Student: Which surface of the target, the ribonuclease VapC from the Terrabacteria group, does this nanobody cover?

The target sequence is MIAVLTDTSVLLKWFHLEGEDEVPAARAMLRAHRAEQVDVKILDLSMYELGNILLRKLGWTARDVADQLDDVHILCGSPLALVDVWRREAADLAEQHGLSFYDAAFAAAARGLGVSLVSADRQLLAAGLAESVTGYLERMRLS

The starting binder is DVQLQASGGGSVQAGGSLRLSCVASQNNIFKYWSGWYRQVPGSQRERVALIFEDITDYAGSVEGRFTISRDNAKNSIYLQMNNLKPEDSAVYYCRAVSSRVYWGQGTQVTVSS

Predicted structure:
Amino acid sequence: MIAVLTDTSVLLKWFHLEGEDEVPAARAMLRAHRAEQVDVKILDLSMYELGNILLRKLGWTARDVADQLDDVHILCGSPLALVDVWRREAADLAEQHGLSFYDAAFAAAARGLGVSLVSADRQLLAAGLAESVTGYLERMRLS
Amino acid sequence: DVQLQASGGGSVQAGGSLRLSCVASQNNIFKYWSGWYRQVPGSQRERVALIFEDITDYAGSVEGRFTISRDNAKNSIYLQMNNLKPEDSAVYYCRAVSSRVYWGQGTQVTVSS
């Protein structure tokens, strides 16, 4: 079963926050994961980013944020932590591509795992470091 | 304002069945993440079942005994609970995530031995 890494931009689309595009594609990816057609991985960094967005930007209560993060953990399994070699490569990618360290960390982790990074982040896509959700589904014939 | 109305609770002997219902006051509320949670006084609320489109997930303690379902035409989700045990006694809450998080008021389930 082929593994893939997603970032926080994809996770947000599973909850359908207003103004999000590619929502049907992101949900098809989650369905494929649950059907064991692909192994979707997430970073621990995404749990913190999602929690912050739900709490600070969307105004969810602390209990609702905690419940939602638990649901993500249940569906995707234990998030991956960054290791030393990925952090060093993230710094290099951030400098090379003008990325935030956070975005570069996702790219470095995908490289270290030998998997594709799927993202809706325009900077990662423009740098050639990620595939769009729709593009990945088409390439993998998972729609 | 969205309202979730939970019903179907009651008292039943161990081994019995109950069907919980949750009706939303607006269309499309159960379109995304929806589920059932339960809480015993003095404990944290725990997840029982989730439904997201055609994906379902269950707590290990209820898997094989409980079934979550959705009827979009009736703006409702359901929890079919079979082979009930005294440990299933709790207040059951429905939940929906659709732009915001909505909770029902709860329905009491009591299972006696």

Tutor: It covers a mostly helical face. The target's hydrophobic W14, F15, L30, I74 and L75 lie between a basic patch, R27, R31 and R34, and an acidic stretch, D64, D67 and D71, with W60 nearby. All structures and binding effects here are computed, and would need experiments to confirm them.

Student: I only have budget for variants predicted to improve binding. Does W33E in the binder qualify?

Tutor: It qualifies; predicted binding goes up. In CDR1, the tryptophan rests against target W14, F15, D71 and L75. Glutamate gives up most of that packing and sits near the like charge of D71, but hydrogen-bonds to target Q68, while binder R47 gains a salt bridge to D71. These polar gains may outweigh the losses. This variant becomes the incumbent.

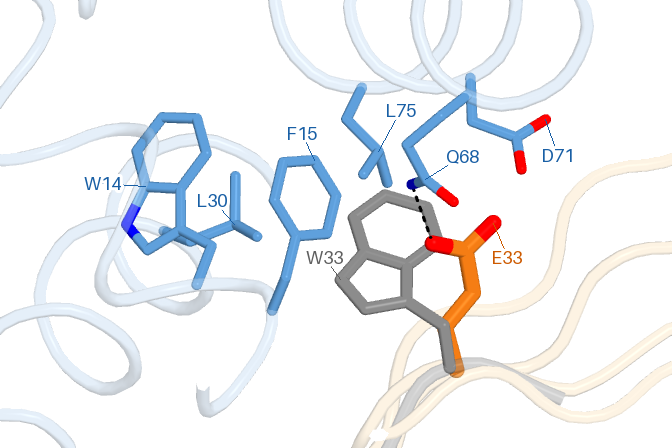
W33E near target W14, F15, Q68 and D71, with the old side chain gray, the new one orange and target residues blue. In every panel, a dashed line is a polar contact in that particular model; the text follows the consensus of the predictions, so the two can differ.

Student: True or false: with Y32K, D54A and I55P, the binder is predicted to bind less well than the incumbent.

Tutor: True, far less well, and it has no reliable pose. In the incumbent, CDR1's Y32 meets target R27, while in CDR2, D54 grazes target R31 and I55 lies against target L30 and R34. Adding positive charge beside the basic patch could hurt, as could a proline in the loop, but their effects can't be separated.

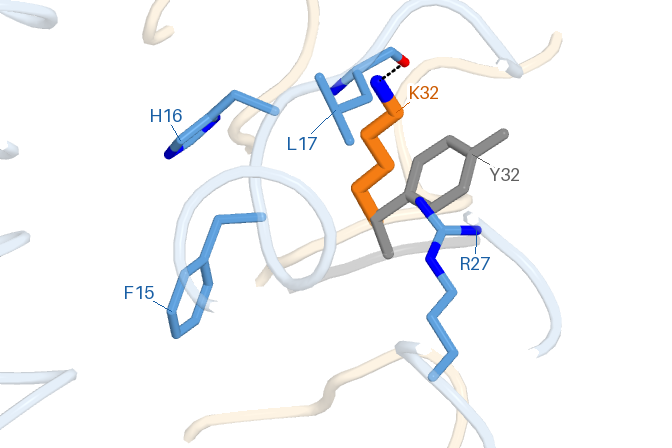
Y32K with target F15, H16, L17 and R27.

Student: Does the variant with V97E, S99N and V101L outperform the incumbent?

Tutor: No, it is predicted to underperform badly, with no dependable placement. These CDR3 positions gather around target W60: both valines touch it, and the S99 backbone hydrogen-bonds to it. A glutamate may suit that aromatic ring poorly, though any of the edits could be responsible.

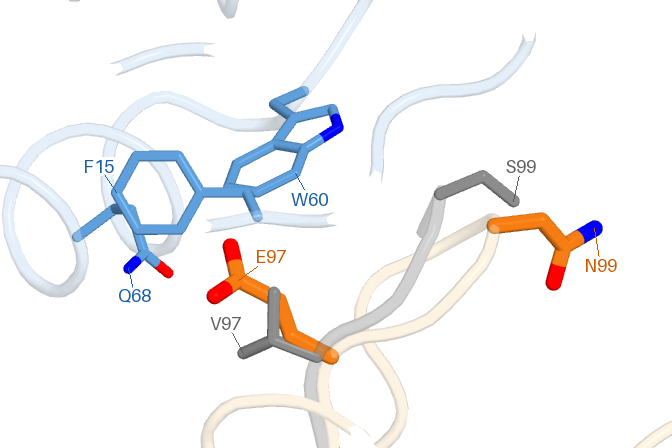
S99N and V97E laid onto the earlier pose, with target F15, W60 and Q68.

Student: Can the variant with Y32T, R95S and V101E out-bind the incumbent?

Tutor: No, it falls far short in the prediction, and its pose is uncertain. It removes the CDR3 arginine that bonds to target Q68 and D71, puts an acid where valine meets target D64, and takes away the ring beside target R27. Each is a plausible cost.

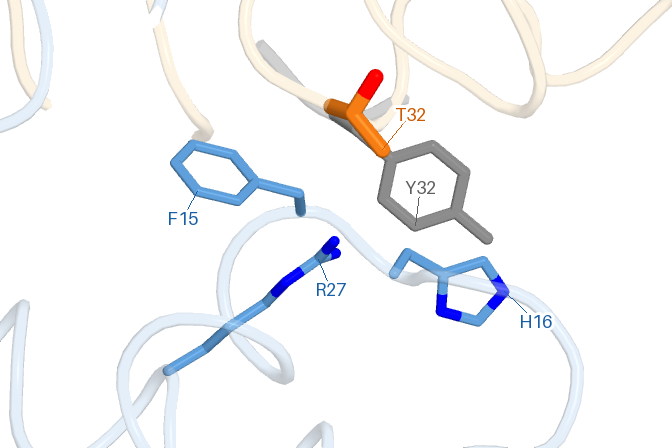
Y32T laid onto the earlier pose, with target F15, H16 and R27.

Student: What happens to binding with E53D, D57Y and S99R?

Tutor: It is predicted to go up, and all three edits join the incumbent. In CDR2, the shorter D53 keeps the salt bridges to target R27 and R31, while Y57 loses the bridge to target R34 but stays against target I74. R99 retains the backbone hydrogen bond to target W60, and binder F52 now reaches target F15. No single edit can take the credit.

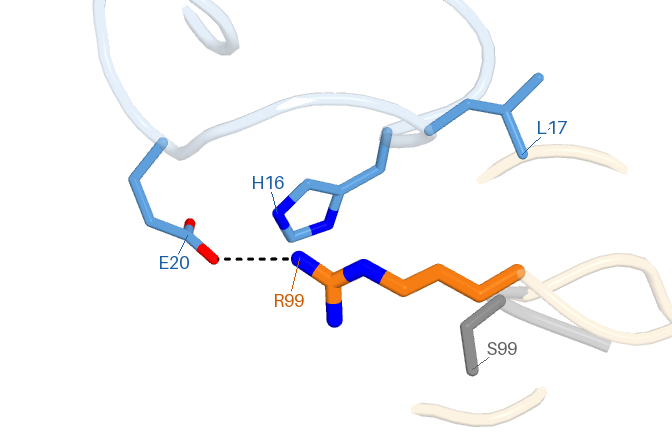
S99R with target H16, L17 and E20.

Student: Does V101Q qualify for my budget?

Tutor: It doesn't; predicted binding goes down. Like valine, glutamine lies against target W60 and D64, and it adds a hydrogen bond to the D64 backbone. That bond may not repay the cost of taking a flexible, polar side chain out of water.

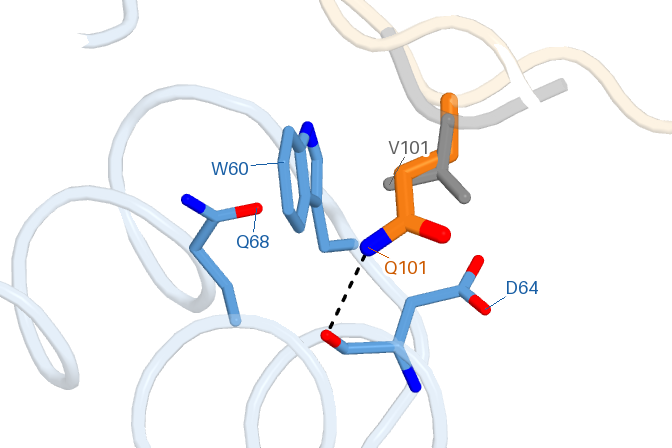
V101Q with target W60, D64 and Q68.

Student: True or false: Y32R weakens predicted binding relative to the incumbent.

Tutor: False; it is expected to bind about as well. Tyrosine here touches and hydrogen-bonds to target H16, and also meets target R27. Arginine loses R27 but stays against H16, bonding to its backbone, which may be a fair exchange. The incumbent keeps Y32.

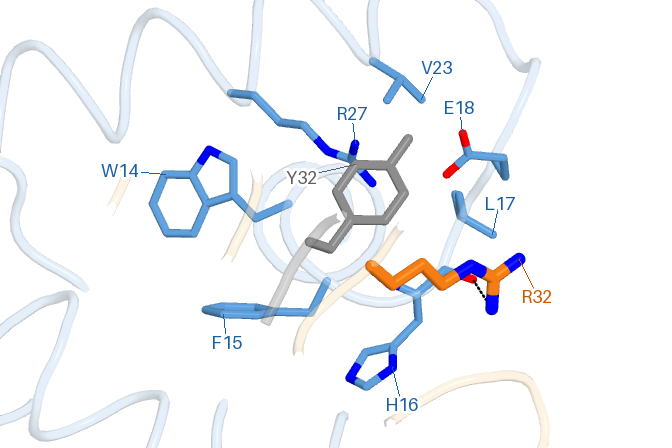
Y32R with target F15, H16, L17 and R27.

Student: Does the D53S variant outperform the incumbent?

Tutor: No, they are predicted to perform alike. Serine replaces the salt bridges to target R27 and R31 with a hydrogen bond to R27. New hydrogen bonds elsewhere, from binder K31 to R27 and from CDR3 to target H16, may compensate. D53 stays, although its charge appears dispensable.

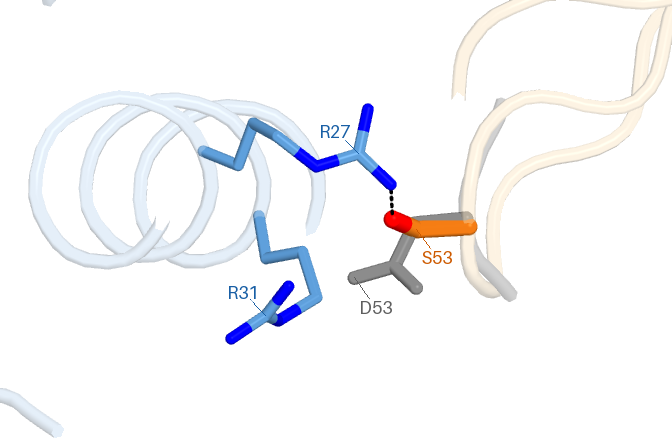
D53S with target R27 and R31.

Student: Can the Y57M variant out-bind the incumbent?

Tutor: No, its computed binding falls short. Tyrosine leans on target I74, whereas methionine reaches target R34 and L75 as well. The wider contact doesn't explain the loss; perhaps a rigid ring suits this spot better than a flexible chain.

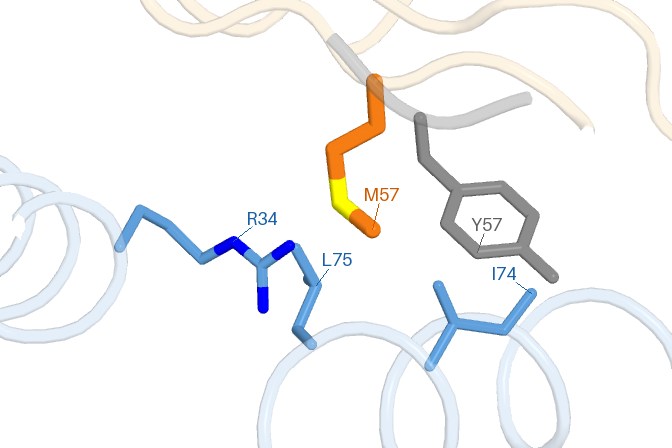
Y57M with target R34, I74 and L75.

Student: What happens to binding in the V101K variant?

Tutor: It is predicted to drop steeply, leaving no trustworthy pose. Lysine might seem a good partner for target D64, but the valine it replaces also sits against target W60. Together with V101Q, this suggests the site prefers a compact, nonpolar side chain.

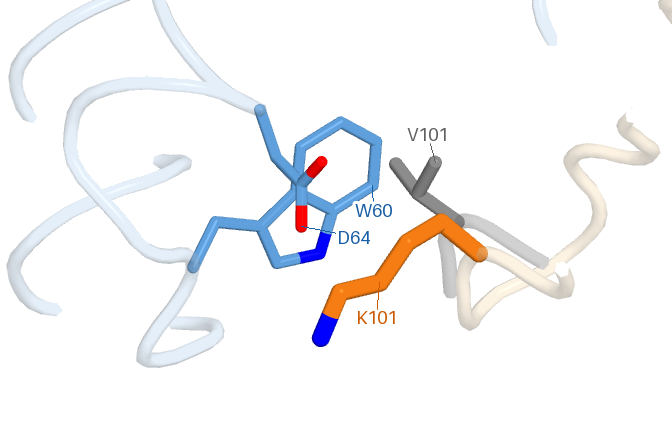
V101K with target W60 and D64.

Student: Does F52L earn a place in my budget?

Tutor: It does; predicted binding rises, and L52 enters the incumbent. This CDR2 phenylalanine contacts target W14, F15, L30 and L75, while leucine meets target F15 and R27. The smaller hydrophobic group may fit more comfortably, though the contacts alone don't show why.

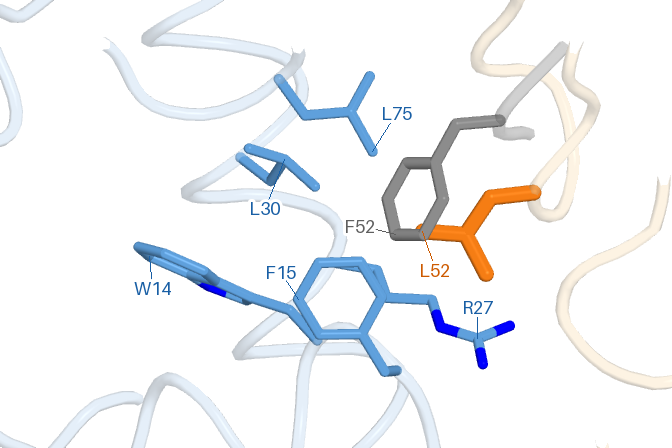
F52L with target W14, F15, R27, L30 and L75.

Student: True or false: with S98L, predicted binding no longer matches the incumbent's.

Tutor: False; it is modelled to bind about as well. This CDR3 serine only brushes target L17 and W60, and leucine finds no lasting contact, so its extra hydrophobic surface seems to go unused. S98 stays.

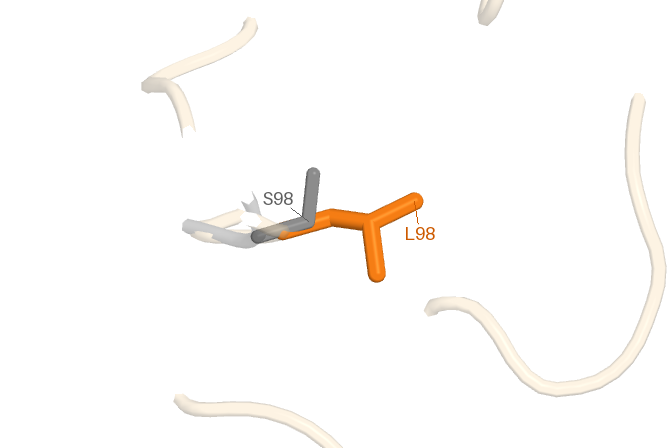
S98L, with no target residue close enough to draw.

Student: Does the F30G variant outperform the incumbent?

Tutor: Yes, by a large predicted margin, so it becomes the incumbent. Neither residue at this CDR1 position contacts the target steadily. Elsewhere, the binder's K31 backbone gains a hydrogen bond to target R27, its framework R45 a salt bridge to target D64, and its I55 contact with target R34. The effect looks indirect: glycine allows more backbone conformations and may let the binder settle better.

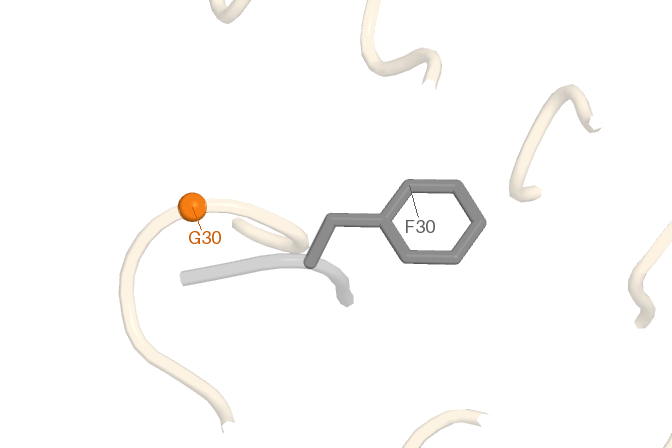
F30G, with the old binder laid onto the new pose and no target residue near enough to draw.

Student: Can the T56K variant out-bind the incumbent?

Tutor: No, the prediction is a tie. Threonine and lysine both merely skim target R34 from CDR2, so the added charge probably matters little. T56 stays.

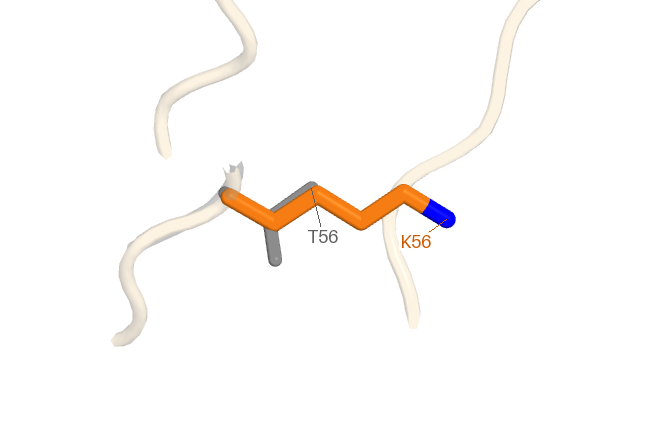
T56K, with no target residue in drawing range.

Student: What happens to binding if E33W restores the tryptophan?

Tutor: It is expected to go down. Glutamate touches target F15 and hydrogen-bonds to target Q68. Tryptophan spreads across target W14, F15, D71 and L75 and bonds to D71, but loses the Q68 bond. Glutamate is thus favored in two different backgrounds, possibly for that bond or for its smaller size, and it stays.

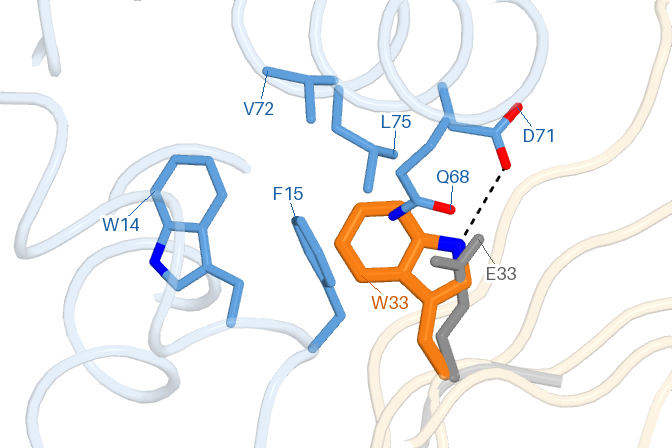
E33W with target W14, F15, Q68, D71 and L75.

Student: Does R95I qualify for my budget?

Tutor: It doesn't; predicted binding falls sharply, and no convincing pose emerges. Isoleucine can supply neither arginine's salt bridge to target D71 nor its hydrogen bond to target Q68. With this edit made alone, R95 looks like an anchor, consistent with the earlier variant containing R95S.

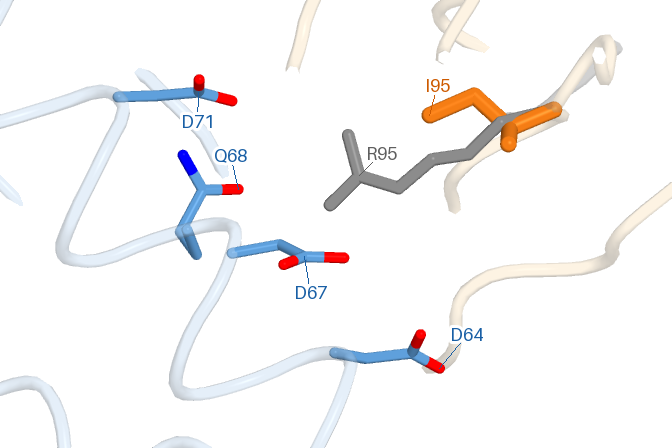
R95I with target D64, D67, Q68 and D71.

Student: True or false: L52G leaves predicted binding below the incumbent's.

Tutor: True, the prediction is far lower, without a settled pose. Leucine lies against target R27 in the incumbent. Glycine removes that side chain and may loosen CDR2, so the benefit of shrinking this position seems to have a limit.

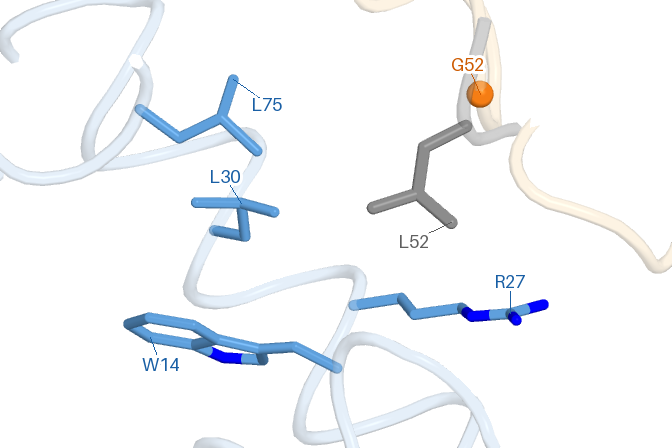
L52G with target W14, R27, L30 and L75.

Student: Does the T56I variant outperform the incumbent?

Tutor: No, their computed binding is alike. Isoleucine, like threonine, hardly reaches target R34. Polar, charged and hydrophobic side chains fare similarly here, suggesting a peripheral position, and T56 remains.

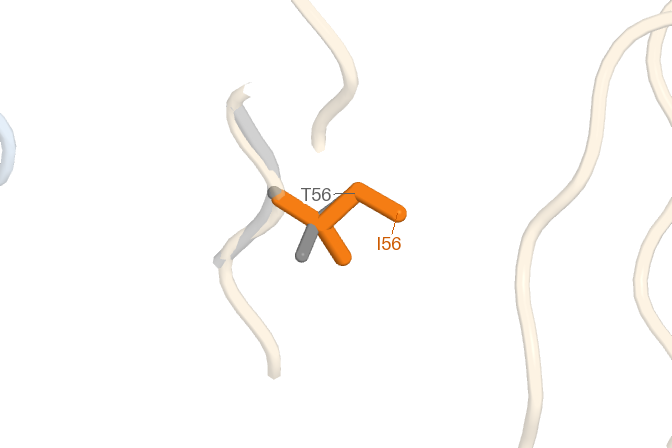
T56I, with no target residue near enough to show.

Student: Which design is best overall?

Tutor: The one carrying F30G, W33E, F52L, E53D, D57Y and S99R. It is predicted to bind far better than the start, with a confidently modelled interface.

Its sequence is DVQLQASGGGSVQAGGSLRLSCVASQNNIGKYESGWYRQVPGSQRERVALILDDITYYAGSVEGRFTISRDNAKNSIYLQMNNLKPEDSAVYYCRAVSRRVYWGQGTQVTVSS

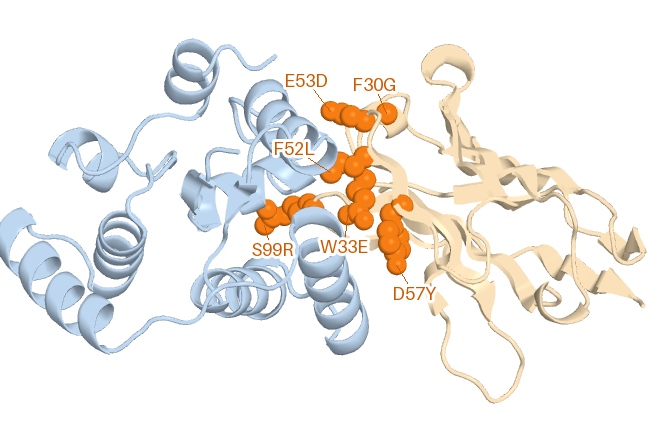
The whole final complex, with the target pale blue, the binder pale orange and side chains that differ from the start as orange spheres.

Student: So what does this target want from a binder?

Tutor: The predictions favor arginines facing its acidic stretch: binder R95 bonding to target Q68 and D71, alongside framework R45 and R47, whose salt bridges no edit tests directly. They favor compact, nonpolar contact with target W60, from binder V101 and probably V97. Elsewhere on the binder, they prefer glutamate to tryptophan at 33, a medium hydrophobic side chain at 52, tyrosine to methionine at 57 and glycine at 30. Binder D53 and D54 complement the basic patch, although serine serves about as well at 53.

The edits tried alone at binder positions 32, 56 and 98 change little. What the predictions advise against is replacing R95, putting glutamine or lysine at 101, stripping the side chain from 52, and assuming that more contact means a better design.